The target is a chorismate mutase domain-containing protein from Vagococcus, and the sequence shown may be just one domain of it. Its binding site is largely helical, with hydrophobic side chains set among many charged ones. The binder is a helical miniprotein of 89 residues. Every structure and binding outcome here is a computer prediction, not a measurement.

Target sequence: MLKDQRDKIDAIDLELVRLLERRYSCVAEIIEKKKKHQLPILDEEREIEVIQKIKNGVTVSEYEDPIVESMQMIMDISKSYQAKK

Starting binder: MSEEEREEGERELVRVMFESAIRFIEKVLERARRFAADGGGDDAEADDIRFLIRYNIGRARRLLEMYPDVLPEERRELERLLRELERLQ

Folding the sequences together gives this model.
Amino acid sequence: MLKDQRDKIDAIDLELVRLLERRYSCVAEIIEKKKKHQLPILDEEREIEVIQKIKNGVTVSEYEDPIVESMQMIMDISKSYQAKK
Amino acid sequence: MSEEEREEGERELVRVMFESAIRFIEKVLERARRFAADGGGDDAEADDIRFLIRYNIGRARRLLEMYPDVLPEERRELERLLRELERLQ
Repeated sequence: MLKDQRDKIDAIDLELVRLLERRYSCVAEIIEKKKKHQLPILDEEREIEVIQKIKNGVTVSEYEDPIVESMQMIMDISKSYQAKK
Repeated sequence: MSEEEREEGERELVRVMFESAIRFIEKVLERARRFAADGGGDDAEADDIRFLIRYNIGRARRLLEMYPDVLPEERRELERLLRELERLQ
């Protein structure tokens, strides 16, 4: 029944929200440390490594493209948010 | 939040997406050219590069389709880079 799957998705979405909150906190700390140590903030080689790690972490190959795309969007939004602070 | 602030936020995100794609593709092309110049690497490296090419072709096409009338300079550059990726496919 659709209700059972919607309840499962609702629970999963709350987990995703908490993971995103933790991710934003970590990104904010990394940026603060880079500013303190005068390190470059952008690192395109690191972004490629992250995307490859995400791709390699996918175990259900059917989901590879949408998961990688979702993570790229999360990174783009995070960069946009941090640029405005 | 005013409508002006909301609209500027949306435009800035689209700019980030285009700039991110452009820079990402430039690095992928650099890796692909270096890989070819070195006579090829192992199978894992070849698979990684092939994935990055396929992924970025899809990403570039979606951005160009979704945002047809904004950021003309970034669009032109992304179209150029997309054509370069397609030649490697």

The binder's first helix lies along the target's Glu44, Ile48, Asp76 and Ser80, while its second faces Ile51, Val68, Gln72 and nearby acidic residues. Each variant is made from the running best and compared with it, beginning with the starting binder.

## Leu52Met

Binder Leu52, in the second helix, rests against the target's Ile48 and Gln52. With methionine in its place, predicted binding is reduced, and the change is dropped. The variant finds no reliable placement on the target. Branched leucine may fit this spot better than a longer, more flexible chain.

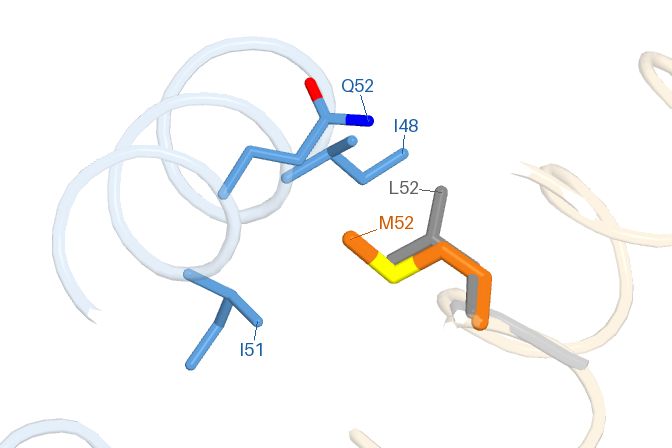
Leu52Met beside target Ile48, Ile51 and Gln52, with the old side chain gray, the new one orange and target residues blue. In every panel, a dashed line is a polar contact in that particular model; the text goes by what most predictions agree on, which may be fewer bonds.

## Glu12Arg

Glu12, in the binder's first helix, only grazes target Ser80. Arginine improves predicted binding, and this variant becomes the running best. Arg12 lies against the target's Ser80 and Lys84. Elsewhere, binder Leu13 gains contact with Asp76, Lys27 packs against Glu45, and Arg31 forms a hydrogen bond to Gln52. Since Lys84 is also positive, the likely advantage is arginine's longer reach and the packing it allows.

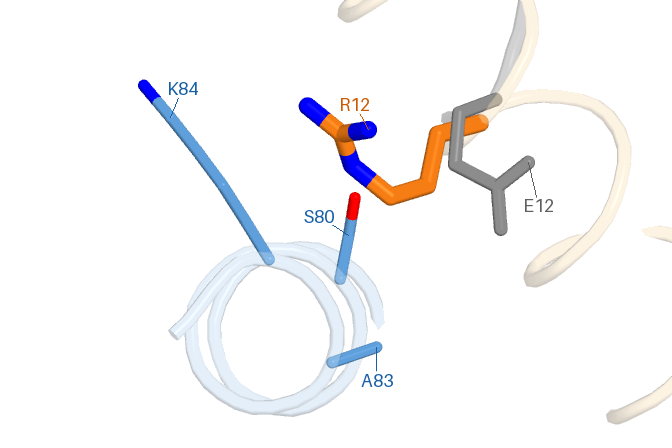
Glu12Arg near target Ser80, Ala83 and Lys84.

## Arg31Met

Binder Arg31, further along the first helix, forms a salt bridge with target Glu45, a hydrogen bond to Gln52 and a packing contact with Ile48. Predicted binding is improved by methionine, which is carried forward. Met31 gives up the polar contacts and only brushes Ile48, so the contacts do not explain the gain. An uncharged chain may simply suit the edge of this hydrophobic patch.

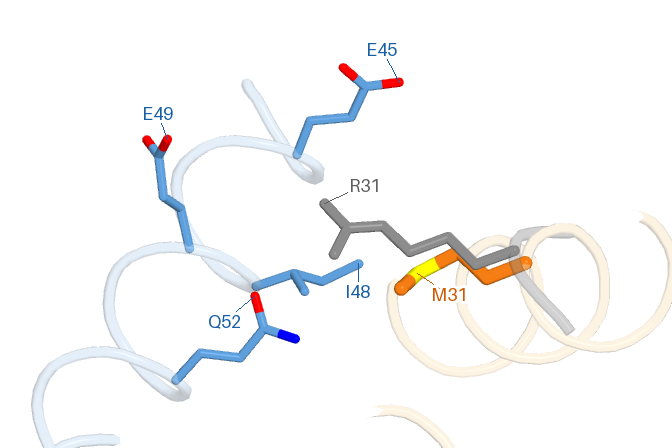
Arg31Met with target Glu45, Ile48, Glu49 and Gln52.

## Ile57Ala

Ile57 sits in the binder's second helix and makes no lasting contact with the target. Shortening it to alanine reduces predicted binding, so isoleucine stays. Ala57 makes no lasting contact either. The larger side chain may support the binder's own fold and so help position the residues that do touch.

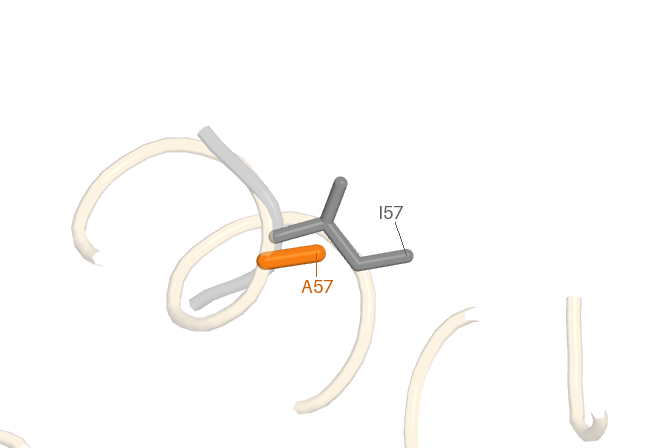
Ile57Ala, with no target residue near enough to draw.

## Glu74Arg

Glu74 belongs to the binder's third helix, away from the interface. Reversing its charge with arginine leaves predicted binding essentially unchanged, and the change is not kept. Arg74 is also out of contact, which probably explains the indifference.

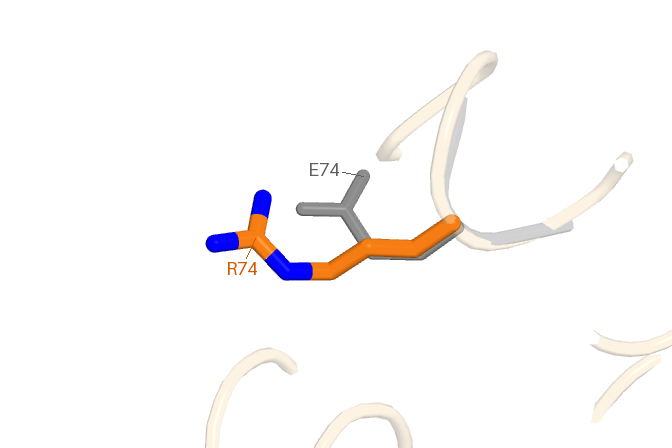
Glu74Arg, with no target residue in view.

## Phe24Trp

Phe24, in the binder's first helix, packs against the target's Glu47, Ile48 and Ile51. The tryptophan variant shows reduced predicted binding and is set aside. Trp24 keeps those contacts and adds a hydrogen bond to Glu47, but binder Leu13 loses touch with Ser80, and Phe51 with Val68. The larger ring probably shifts the binder, costing more in packing than the new bond returns.

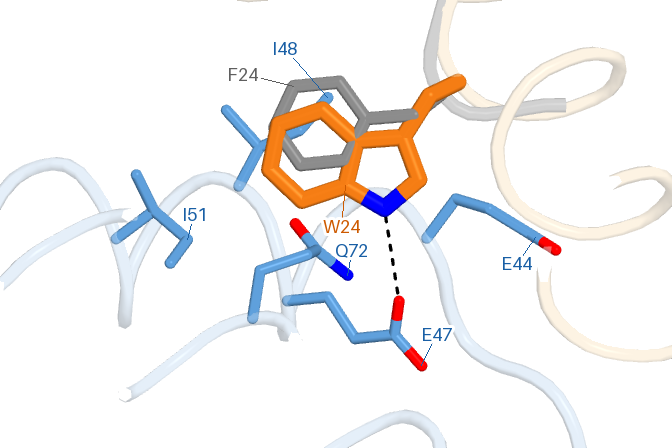
Phe24Trp among target Glu44, Glu47, Ile48, Ile51 and Gln72.

## Arg80Ala

Binder Arg80, in the third helix, has no regular partner on the target. With alanine, predicted binding is about the same, and the running best stands. Ala80 also stays clear of the target, suggesting that arginine's length and charge add little here.

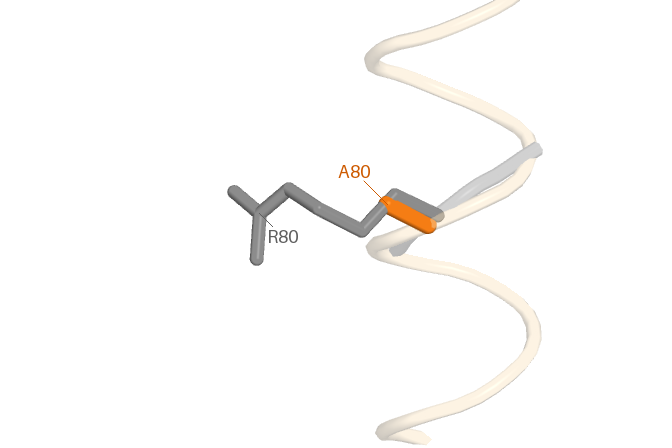
Arg80Ala, too far from the target for any of its residues to appear.

## Arg12Tyr, Phe51Ile, Arg54Asn and Arg59Glu

Binder Arg12 packs against the like-charged target Lys84, and Phe51 lies on Ile51, Lys55 and Val68. Arg54 forms salt bridges with Glu64 and Asp65, while Arg59 pairs with Asp76 and rests on Gln72. Changing all four greatly reduces predicted binding, and none of the changes is kept. No convincing complex emerges. A smaller side chain at 51 could weaken packing, and glutamate at 59 could repel Asp76, but the effects cannot be separated.

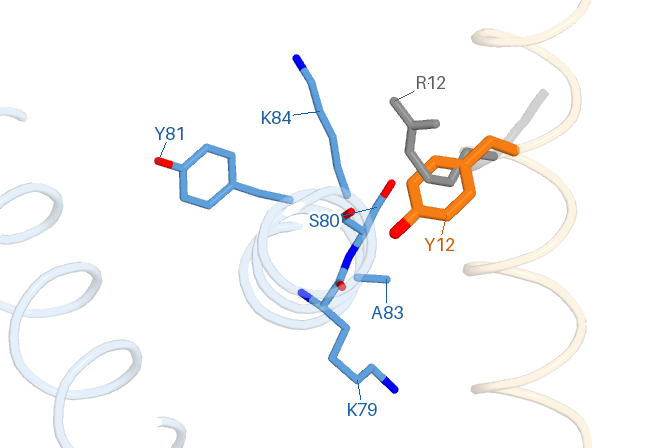
Arg12Tyr, with the variant laid onto the earlier design's pose, near target Lys79, Ser80, Tyr81, Ala83 and Lys84.

## Asp47Glu

Asp47, in the binder's second helix, does not steadily touch the target. Predicted binding is effectively unchanged with glutamate, so aspartate remains. The new side chain keeps the charge, and its extra length brings no lasting contact.

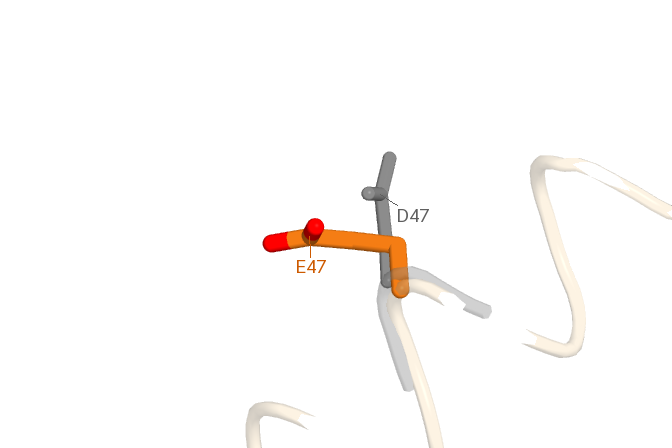
Asp47Glu, with no target residue close enough to show.

## Arg54Leu

Binder Arg54 reaches from the second helix to form salt bridges with target Glu64 and Asp65. Leucine leaves predicted binding much as it was and is not adopted. Leu54 has no steady target contact, so the bridges appear dispensable. Exposed ion pairs often contribute little, because water solvates the separate charges well.

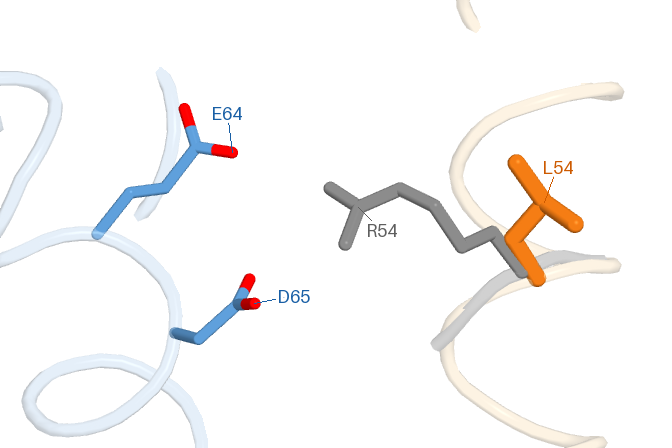
Arg54Leu opposite target Glu64 and Asp65.

## Val14Thr, Glu19Asp, Glu26Arg and Met66Glu

Val14, Glu19 and Glu26 lie in the binder's first helix and Met66 in its second, all without persistent target contacts. Together the changes improve predicted binding, and all four enter the running best. The new residues make no steady contacts either, and the salt bridge from binder Arg59 to target Asp76 disappears. The interface does not account for the gain, and no single change can be credited.

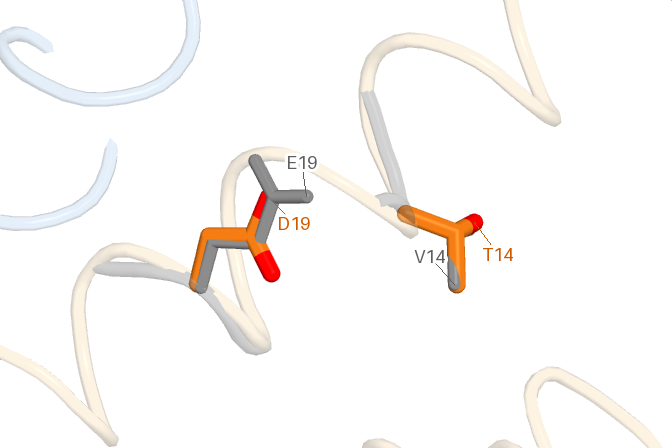
Val14Thr and Glu19Asp, with no target residue near enough to draw.

## Tyr55Gln

Tyr55, in the binder's second helix, packs against target Val68 and Gln72 and also forms a hydrogen bond to Gln72. Predicted binding is sharply reduced with glutamine, and tyrosine is retained. The variant has no dependable bound arrangement. Glutamine can form hydrogen bonds too, so the missing ingredient is probably the broad aromatic ring.

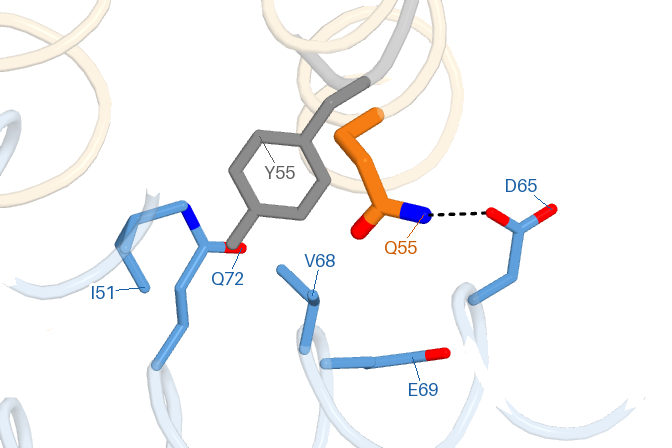
Tyr55Gln with target Ile51, Asp65, Val68, Glu69 and Gln72.

## Asn56Ser

The next binder residue, Asn56, makes no sustained contact with the target. Serine brings improved predicted binding and joins the running best. Ser56 has no steady contact itself, but other contacts rearrange. Binder Tyr55 now packs on target Ile51 while Phe24 leaves it, Lys27 packs on Glu44, and Arg59 forms a salt bridge with Glu47. The smaller side chain may let the helices settle differently on the site.

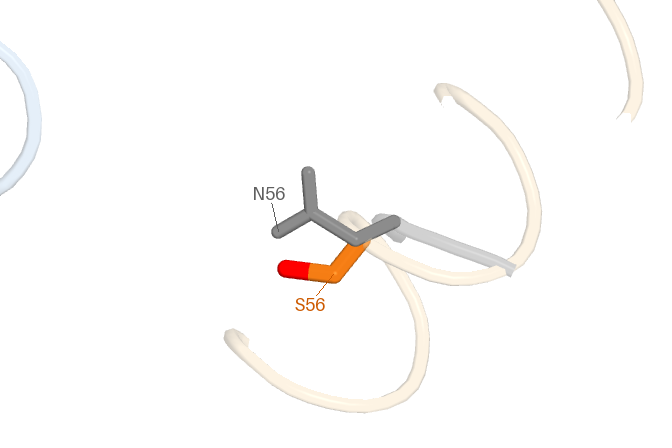
Asn56Ser, with no target residue in view.

## Gly9His, Lys27Trp, Asp48Tyr and Arg54Gly

Binder Gly9 skims target Ser80, and Asp48 skims Gln52. Lys27 lies against Glu44, Glu45 and Ile48, with a salt bridge to Glu45, and Arg54 pairs with Glu64 and Asp65. The combined changes reduce predicted binding severely and are discarded. No trustworthy placement is found. Three bulky rings could crowd the interface, and glycine could destabilize the second helix, though no one change is isolated. Given the Arg54Leu result, losing the bridges at 54 is unlikely to be the whole cause.

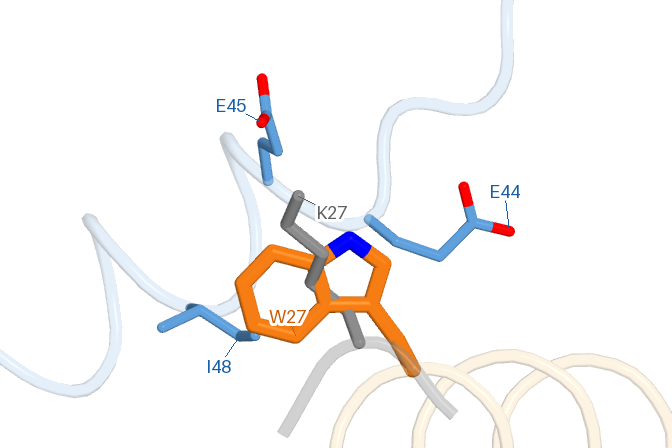
Lys27Trp beside target Glu44, Glu45 and Ile48.

## Arg12Glu

Binder Arg12 now packs against target Ala83 and Lys84. Restoring the original glutamate reduces predicted binding, so arginine stays. Glu12 barely reaches Lys84, and binder Leu13 loses its contact with Ser80. Although glutamate complements lysine in charge, both directions of this swap suggest that reach and packing matter more here.

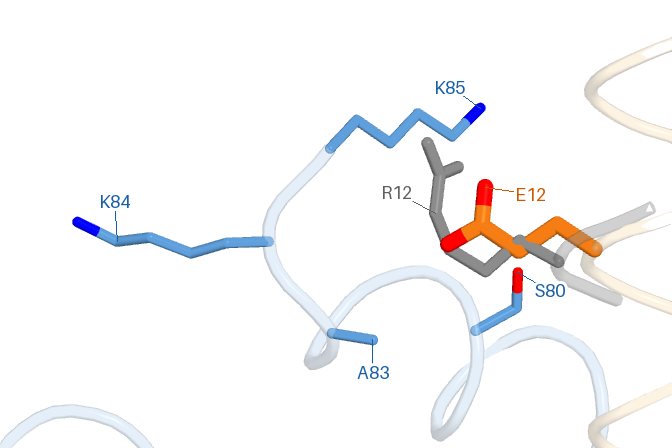
Arg12Glu near target Ser80, Ala83, Lys84 and Lys85.

## Met17Gln

Met17, in the binder's first helix, rests on target Met73 and Asp76. Glutamine leaves predicted binding roughly unchanged and is not carried forward. Gln17 keeps the contact with Asp76 but loses Met73, suggesting that this hydrophobic contact contributes little.

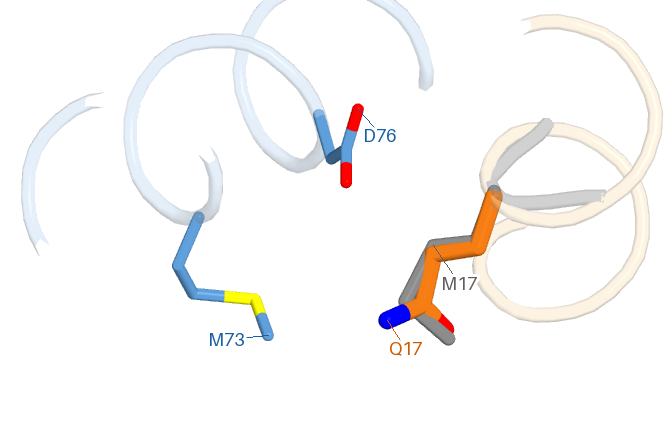
Met17Gln next to target Met73 and Asp76.

## The final design

The best design overall is the Asn56Ser variant, which also carries Glu12Arg, Val14Thr, Glu19Asp, Glu26Arg, Arg31Met and Met66Glu. Its predicted binding is much improved over the start, and its interface is modelled with confidence.

Final binder: MSEEEREEGERRLTRVMFDSAIRFIRKVLEMARRFAADGGGDDAEADDIRFLIRYSIGRARRLLEEYPDVLPEERRELERLLRELERLQ

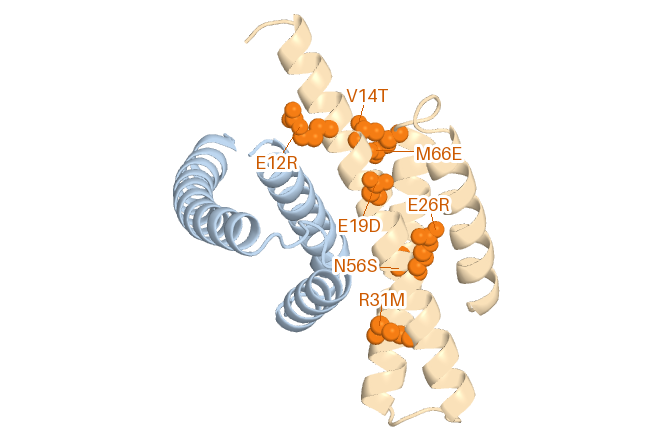
The whole final complex, with the target pale blue, the binder pale orange and side chains that differ from the start as orange spheres.

## What this target wants

The predictions favor well-fitted hydrophobic and aromatic side chains over the target's Ile48, Ile51, Val68 and Gln72. In the binder, that means tyrosine at 55, leucine at 52 and phenylalanine at 24. Phe51 shares this surface, although it is never changed alone. At the margins, the predictions prefer long arginine at 12, against target Ala83 and Lys84, and uncharged methionine at 31, which packs on Ile48 in the final design.

Polar contacts surround this center. Binder Ser20 forms hydrogen bonds to Asp76 and Lys79, while Arg23 pairs with Glu44, Lys27 with Glu45, Arg59 with Glu47 and Asp76, and Arg62 with Glu69. Their individual worth is untested, and the results at 31 and 54 show that a salt bridge can be lost at no predicted cost.

Away from direct contact, the predictions favor isoleucine over alanine at 57 and serine over asparagine at 56. They argue against removing the ring at 55, enlarging it at 24, placing methionine at 52, or choosing glutamate at 12 on charge alone.